# Substitutions in a minibinder against a Bacillus helix-turn-helix protein

## The starting design and its interface

The starting design was a 70-residue minibinder that laid two helices against a helix-turn-helix domain-containing protein from Bacillus. All structures and binding outcomes described here were computed, and none was measured in an assay.

Target sequence: MTLLDDIGFTEEQYRELHERGMSDTEIAREELHCSPSTLSVWKKANGIVIQKPYRLFTLAEWTELRNQNWTHFQIAQHFGFECIDTYFYHARKIGIPRKRRREKVES

Starting binder sequence: SLLDGLDWFDIMSRGFSVLRRMENGEPVSEDDRRFYEEARPHMEAFMRAERRAHRARIAAKYSPAAAANQ

Modelled complex:
């Protein structure tokens, strides 16, 4: 039993933080206020296996896939986005210039 | 209209966010509901286009005849 078990930190809580996009270092430092090693020991002790969380694509990655005619759902699935709204939110935030020139799916 | 000034990604992100909350039984504000109702035709058009593109990619990979039969 680890220190984190003693304070009631659970696998469900860990997975929720991870799904928000927090790295293990961020979870340890910002949420738990412990060393990353403490979290790593806890993960091993509890048999924690991470589902593949989504990975935030860069503009270059996104553009390359769109040039290969990938659909938005295919890109979202490829990077592990569970919700399409999260994909759209990230796409907007990486600075894709979309004022009047919108990429057409019908390419 | 509530969509004025928003780019396509913004419309989709907010529209699907409201839809997800409603499907999960979460409360949504009146403003969110109005936004969703205006965004819905665009979201539906997006879904139709995505299904067509997906079917076309599958058909191109395996057989043009399979695309015709879908």
């Amino acid at each position: 039993m680890t220190l984190l078990d003693d304070i009631g930190f659970t696998e469900e809580q860990y997975r929720e933080l991870h799904e928000r996009g927090m790295s293990d270092t961020e979870i340890a430092r910002e949420e738990l206020h412990c060393s990353p090693s403490t979290l790593s020991v806890w993960k091993k002790a509890n048999g924690i296996v991470i589902q593949k969380p989504y990975r935030l694509f860069t503009l270059a990655e996104w553009t390359e896939l769109r040039n290969q005619n990938w659909t938005h759902f295919q890109i979202a699935q490829h990077f592990g986005f569970e919700c399409i709204d999260t994909y759209f939110y990230h796409a907007r935030k990486i600075g894709i210039p979309r004022k009047r020139r919108r990429e057409k799916v019908e390419s | 209209s509530l969509l004025d000034g928003l780019d396509w990604f913004d419309i989709m992100s907010r529209g699907f966010s409201v839809l997800r909350r409603m499907e999960n039984g979460e409360p949504v504000s009146e403003d969110d509901r109005r936004f969703y109702e205006e965004a819905r035709p665009h979201m539906e058009a997006f879904m139709r286009a995505e299904r067509r593109a997906h079917r076309a990619r599958i058909a191109a990979k395996y057989s043009p005849a399979a695309a015709a039969n879908q």

On the binder's first helix, Trp8, Phe9, Met12, Ser13 and Phe16 gathered around target Phe88. Salt bridges flanked this patch, joining binder Asp10 to target Arg92 and binder Arg20 to target Asp85. From the second helix, Phe46, Met47 and Glu50 covered the target's Thr71–Phe73 stretch, and binder Arg57 reached target Gln74.

## The first helix at target Arg92 and Phe88

The binder was first changed by Asp10→Glu, and the predicted consequence was impaired binding. Asp10 had rested against target Arg92 and paired with its charge, whereas the mutant could not be placed reliably on the target. Glutamate keeps the charge but adds a methylene group, which suggested that the reach of the side chain mattered.

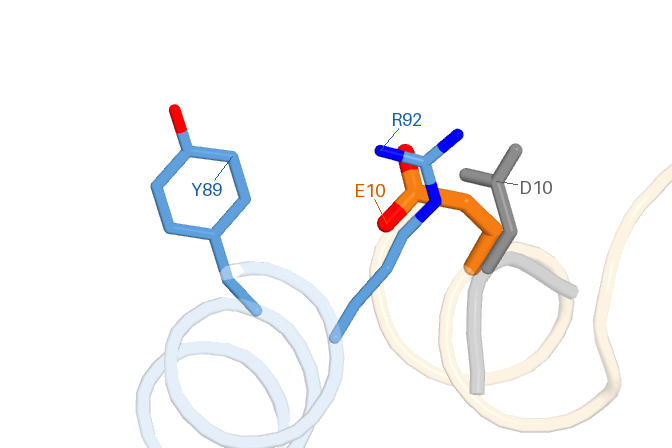
Asp10→Glu overlaid on the earlier pose near target Tyr89 and Arg92, with the old side chain in gray, the new one in orange and target residues in blue. The close-ups each come from a single predicted structure, whose polar contacts are dashed; some don't hold up in repeat predictions, and the text doesn't count them.

For Asp10→Asn, the prediction was a probable impairment relative to the starting design. Asparagine is close to aspartate in size, but its neutral amide cannot form a salt bridge with target Arg92. Loss of the charge was a plausible cause, although this mutant's binding geometry was also uncertain.

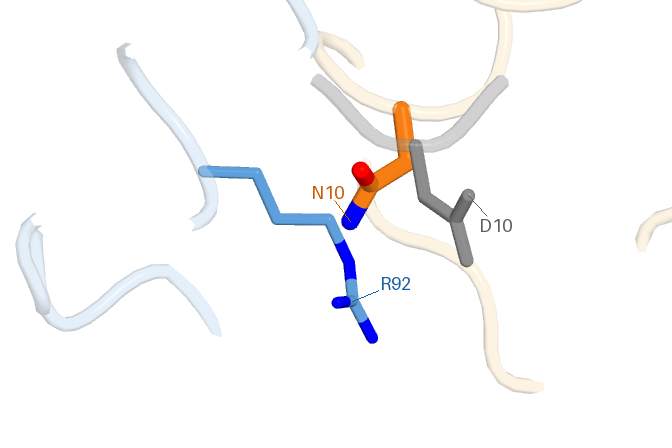
Asp10→Asn overlaid on the earlier pose beside target Arg92.

In a word, the computed outcome of Asp10→His + Phe16→Leu was worse. The pair removed the acid facing target Arg92 and the aromatic ring that had lain against target Ile84, Asp85 and Phe88. No dependable complex emerged, and the loss could not be divided between the two substitutions.

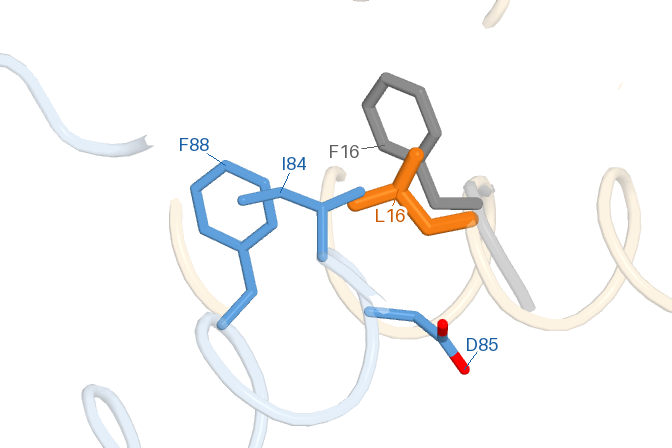
Phe16→Leu overlaid on the earlier pose with target Ile84, Asp85 and Phe88.

Incorporating Phe9→Leu was predicted to reduce affinity, so the starting design was again retained. The Phe9 ring had nestled among target His72, Phe88, Ala91, Arg92 and Ile96. Leucine, though hydrophobic, is smaller and lacks a flat face, and it may have filled this pocket less well. Its own contacts could not be assigned with confidence.

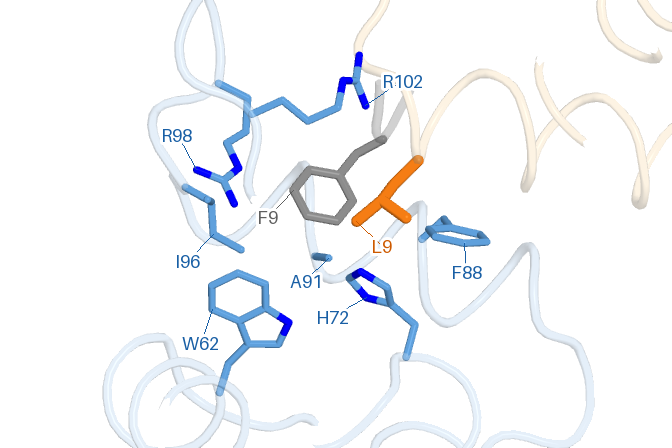
Phe9→Leu overlaid on the earlier pose among target residues including His72, Phe88, Ala91 and Ile96.

## Contacts near target Tyr89 and Asn69

The Ser13→Ala + Ala53→Gln mutant appeared, as modelled, to bind far more strongly than the starting design. Ala13 gave up the serine's hydrogen bond to the backbone of target Asp85 but stayed against target Phe88 and Tyr89, aromatic neighbours suited to a methyl group. Where Ala53 had only grazed target Thr71, Gln53 lay against it and hydrogen-bonded to the backbone of target Asn69 and Trp70. Binder Glu50 lost its hydrogen bond to target Thr71. This mutant alone did not separate the two substitutions, and both were carried forward in the best design so far.

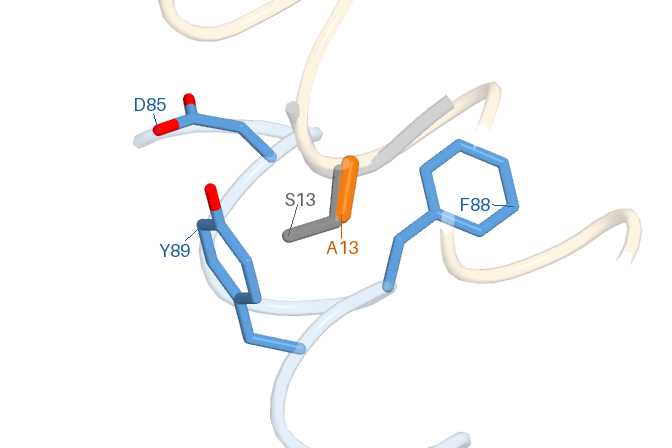
Ser13→Ala with target Asp85, Phe88 and Tyr89.

## The first helix and the loop before it

That design was then altered by Trp8→Tyr, and a large predicted impairment followed. Trp8 had touched target His72, Phe88 and Arg98, whereas Tyr8 held no consistent contact. The hydrogen bond from binder Glu50 to target Thr71 returned. The smaller phenol ring probably could not span the surface covered by the indole.

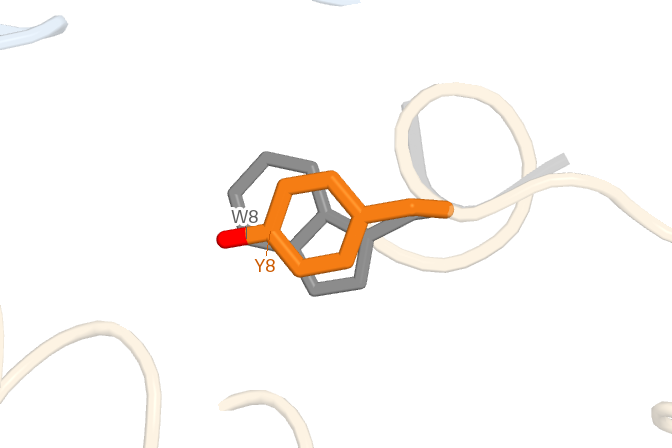
Trp8→Tyr with the old binder overlaid on the new pose and no target residue close enough to draw.

Asp7→Glu was computed to be a severe impairment against this target. In the best design so far, Asp7 sat in the loop just before the first helix and leaned on target Arg92. The mutant had no well-defined placement. Because the charge was conserved, side-chain length may have mattered, either at the target surface or at the start of the helix, which aspartate often caps well.

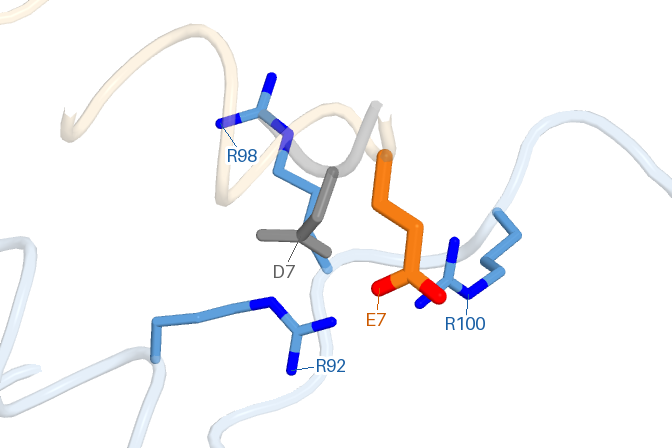
Asp7→Glu overlaid on the earlier pose near target Arg92, Arg98 and Arg100.

The prediction for the reversion Ala13→Ser could be summed up as worse. Serine regained its hydrogen bond to the backbone of target Asp85, as did binder Glu50 its bond to target Thr71, but position 13 lost contact with target Tyr89. With binder Gln53 unchanged, this comparison isolated a benefit from alanine. Nonpolar packing apparently counted for more here than the added hydrogen bonds.

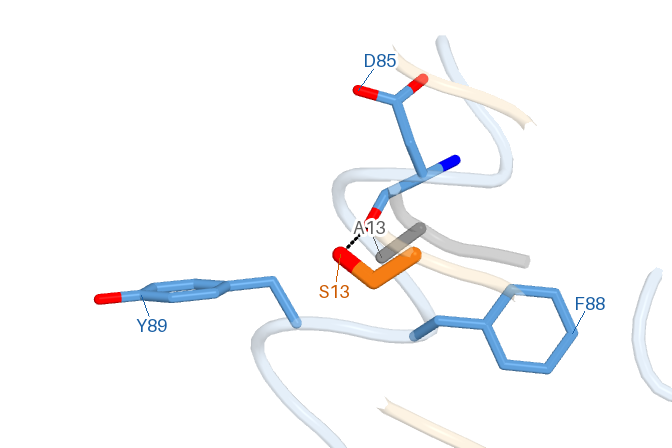
Ala13→Ser with target Asp85, Phe88 and Tyr89.

Introducing Asp10→Glu, this time into the design carrying Ala13 and Gln53, was expected to lower affinity sharply. Asp10 still formed its salt bridge with target Arg92 in that design, and the glutamate mutant again lacked a trustworthy pose. The preference for the shorter acid thus held in both backgrounds.

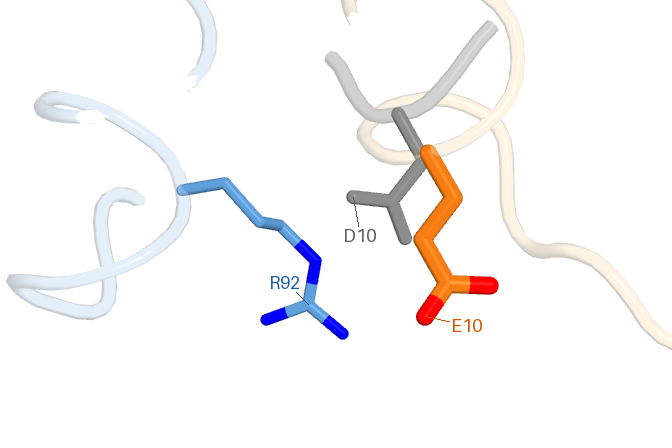
Asp10→Glu overlaid on the earlier pose beside target Arg92.

## Positions across both helices

The Phe16→Gly + Phe46→Trp mutant seemed, by prediction, to bind far less strongly than the best design so far. Phe16 had covered target Ile84, Asp85 and Phe88, while Phe46 had met target His72, Phe73 and Phe88. Glycine removes a side chain and tends to destabilize helices, and tryptophan may have crowded its site. The complex was too uncertain to show whether either effect was responsible.

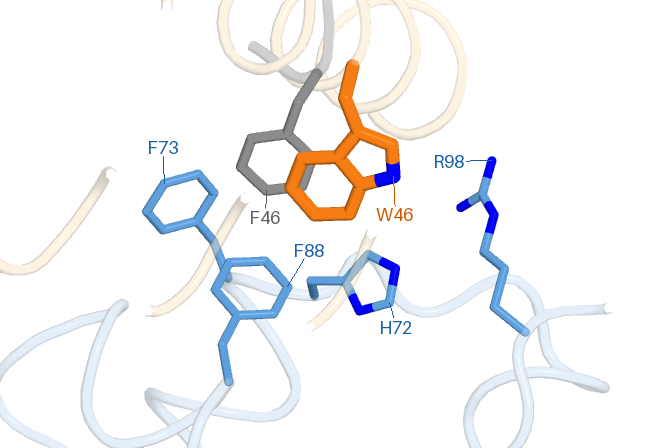
Phe46→Trp overlaid on the earlier pose with target His72, Phe73, Phe88 and Arg98.

When the binder was changed by Glu30→Asp, essentially no net effect on binding was predicted. Neither acid at this second-helix position made lasting contact with the target, which was consistent with the neutral result. The substitution was not kept.

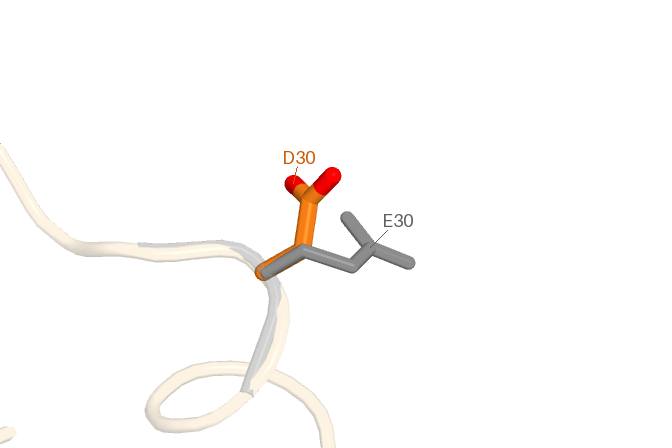
Glu30→Asp with the old binder overlaid on the new pose and no target residue within drawing distance.

For Arg14→Val + Gln53→Ala, the modelled verdict was probable impairment. Binder position 14 only brushed target Tyr89 with either side chain. Ala53 lost the glutamine's hydrogen bonds to the backbone of target Asn69 and Trp70 and most of its contact with target Thr71, to which binder Glu50 again hydrogen-bonded. The lost glutamine contacts offered a likely explanation, but valine, a poor helix former, could also have contributed.

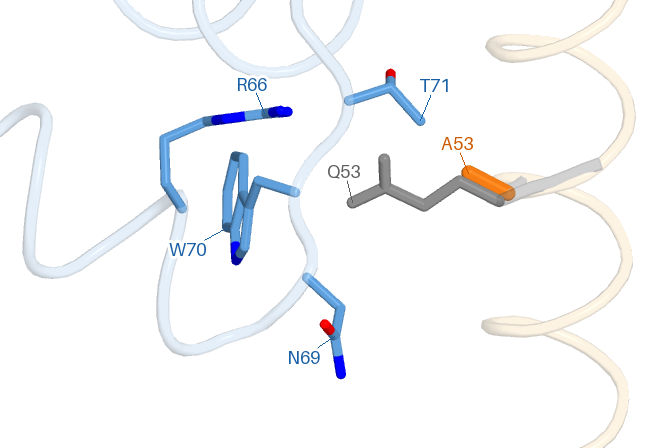
Gln53→Ala with target Arg66, Asn69, Trp70 and Thr71.

Put briefly, Phe9→Val + Ser17→Ala was predicted to be far worse. Phe9 had reached target His72, Phe88, Ala91, Arg92, Ile96 and Arg98, of which Val9 retained only Phe88 and Arg92. Ala17 touched target Asp85 as the serine had. The binder shifted on the target, and its His54 lost a hydrogen bond to target Gln74. An underfilled pocket would agree with the earlier leucine result, although the valine was not tested alone.

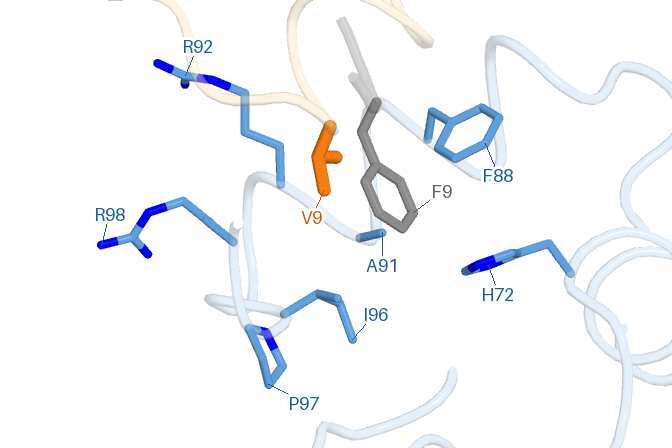
Phe9→Val among target residues including His72, Phe88, Arg92, Ile96 and Arg98.

## The binder's C-terminal loop

Incorporating Ser63→Gly was predicted to raise affinity, and this mutant became the best design so far. Neither residue at this loop position engaged the target steadily, and the hydrogen bond between binder His54 and target Gln74 was lost. The contacts did not explain the gain.

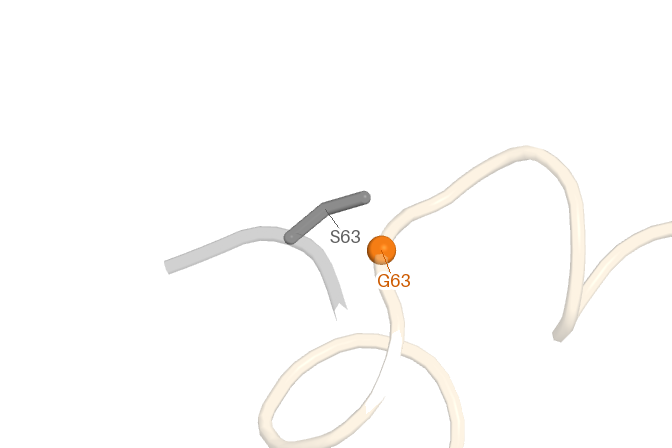
Ser63→Gly, with no target residue near enough to be shown.

## The target's Asn69 loop and the pocket by Ile96

The Gln53→His mutant appeared in the prediction to bind less strongly than the Gly63 design from which it was made. Both side chains hydrogen-bonded to the backbone of target Asn69 and lay against target Thr71, and histidine added packing against target Asn69. These contacts gave no clear reason for the decline, though the flexible glutamine may have suited the loop better than a rigid ring.

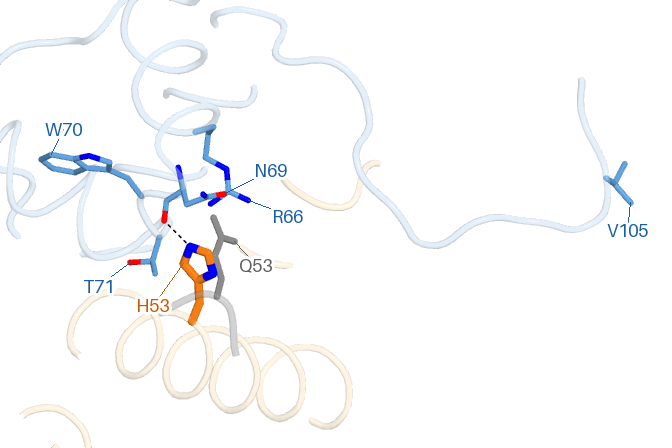
Gln53→His with target Arg66, Asn69, Trp70, Thr71 and Val105.

The binder was next changed by Phe9→Trp, with about the same predicted binding as a result. Trp9 kept the phenylalanine's contacts with target Phe88, Ala91, Arg92 and Ile96, added target Trp62, His72 and Arg98, and hydrogen-bonded to the backbone of target Ile96. However, binder Trp8 no longer packed against target His72, nor binder Arg57 against target Gln74. The gains and losses may have cancelled, and Phe9 was retained.

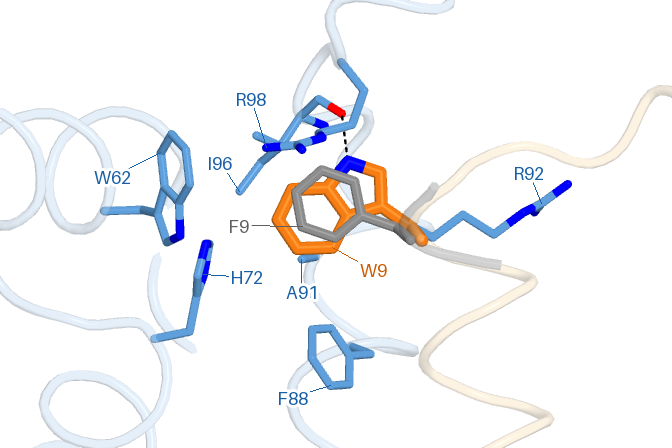
Phe9→Trp among target Trp62, His72, Phe88, Ala91, Arg92, Ile96 and Arg98.

Arg57→Asn was computed to be a probable improvement against this target and was kept. Arg57, on the second helix, had stretched across target Asn69, Trp70 and Gln74, hydrogen-bonding to the last. Asn57 gave up that packing, preserved the bond to target Gln74 and formed one to the backbone of target Asn69, while binder Gln53 lost its own bond to that backbone. A short neutral amide may have bridged these sites with less conformational cost than the long arginine.

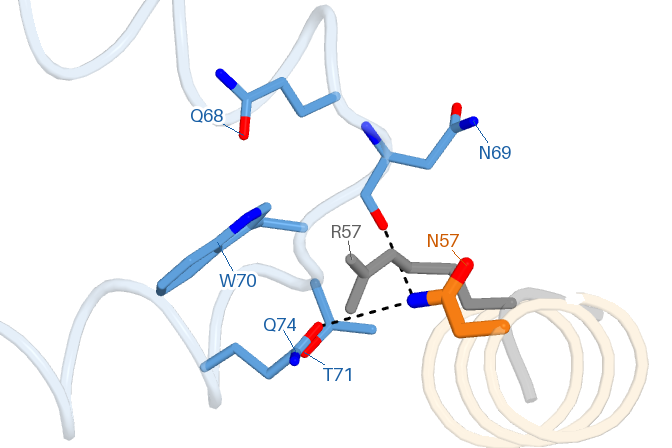
Arg57→Asn with target Gln68, Asn69, Trp70, Thr71 and Gln74.

## The whole interface

The best design overall carried Ser13→Ala + Ala53→Gln + Arg57→Asn + Ser63→Gly and was predicted to bind far better than the starting design.

Final binder sequence: SLLDGLDWFDIMARGFSVLRRMENGEPVSEDDRRFYEEARPHMEAFMRAERRQHRANIAAKYGPAAAANQ

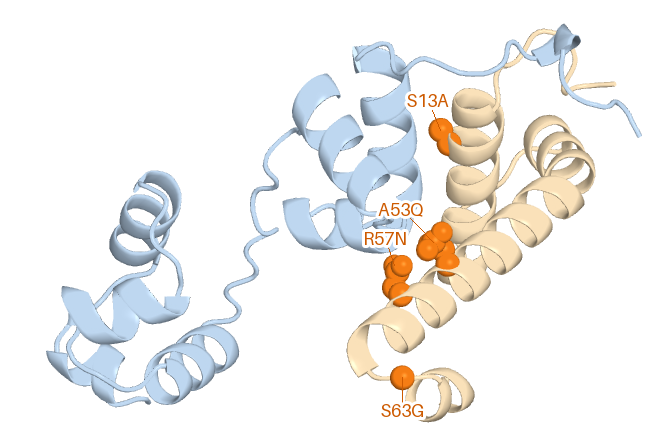
The final complex, with the target in pale blue, the binder in pale orange and the side chains that differ from the start as orange spheres.

The predictions favored a hydrophobic face around target Phe88, formed by binder Trp8, Phe9, Met12, Ala13, Phe16 and Phe46. Binder position 8 preferred tryptophan to tyrosine, position 9 accepted phenylalanine or tryptophan, and position 13 preferred alanine to serine. Phe16 and Phe46 were replaced only in double mutants, so the case for keeping them was less direct.

Around that face, the predictions favored aspartate at binder positions 7 and 10, the latter paired with target Arg92. Near the target's Asn69 loop they favored amides, with glutamine at binder position 53 and asparagine at 57. Binder Arg20 kept its salt bridge to target Asp85, and binder Glu50 its bonds to the backbone of target His72 and Phe73, but neither was varied. Glycine was preferred at binder position 63 for no evident structural reason.

The changes to avoid, on these predictions, were lengthening either aspartate, removing the charge at position 10, and placing smaller side chains at positions 8 and 9. Extra contacts or hydrogen bonds did not by themselves improve predicted binding, which seemed to depend more on matching the size and polarity of each side chain to its site.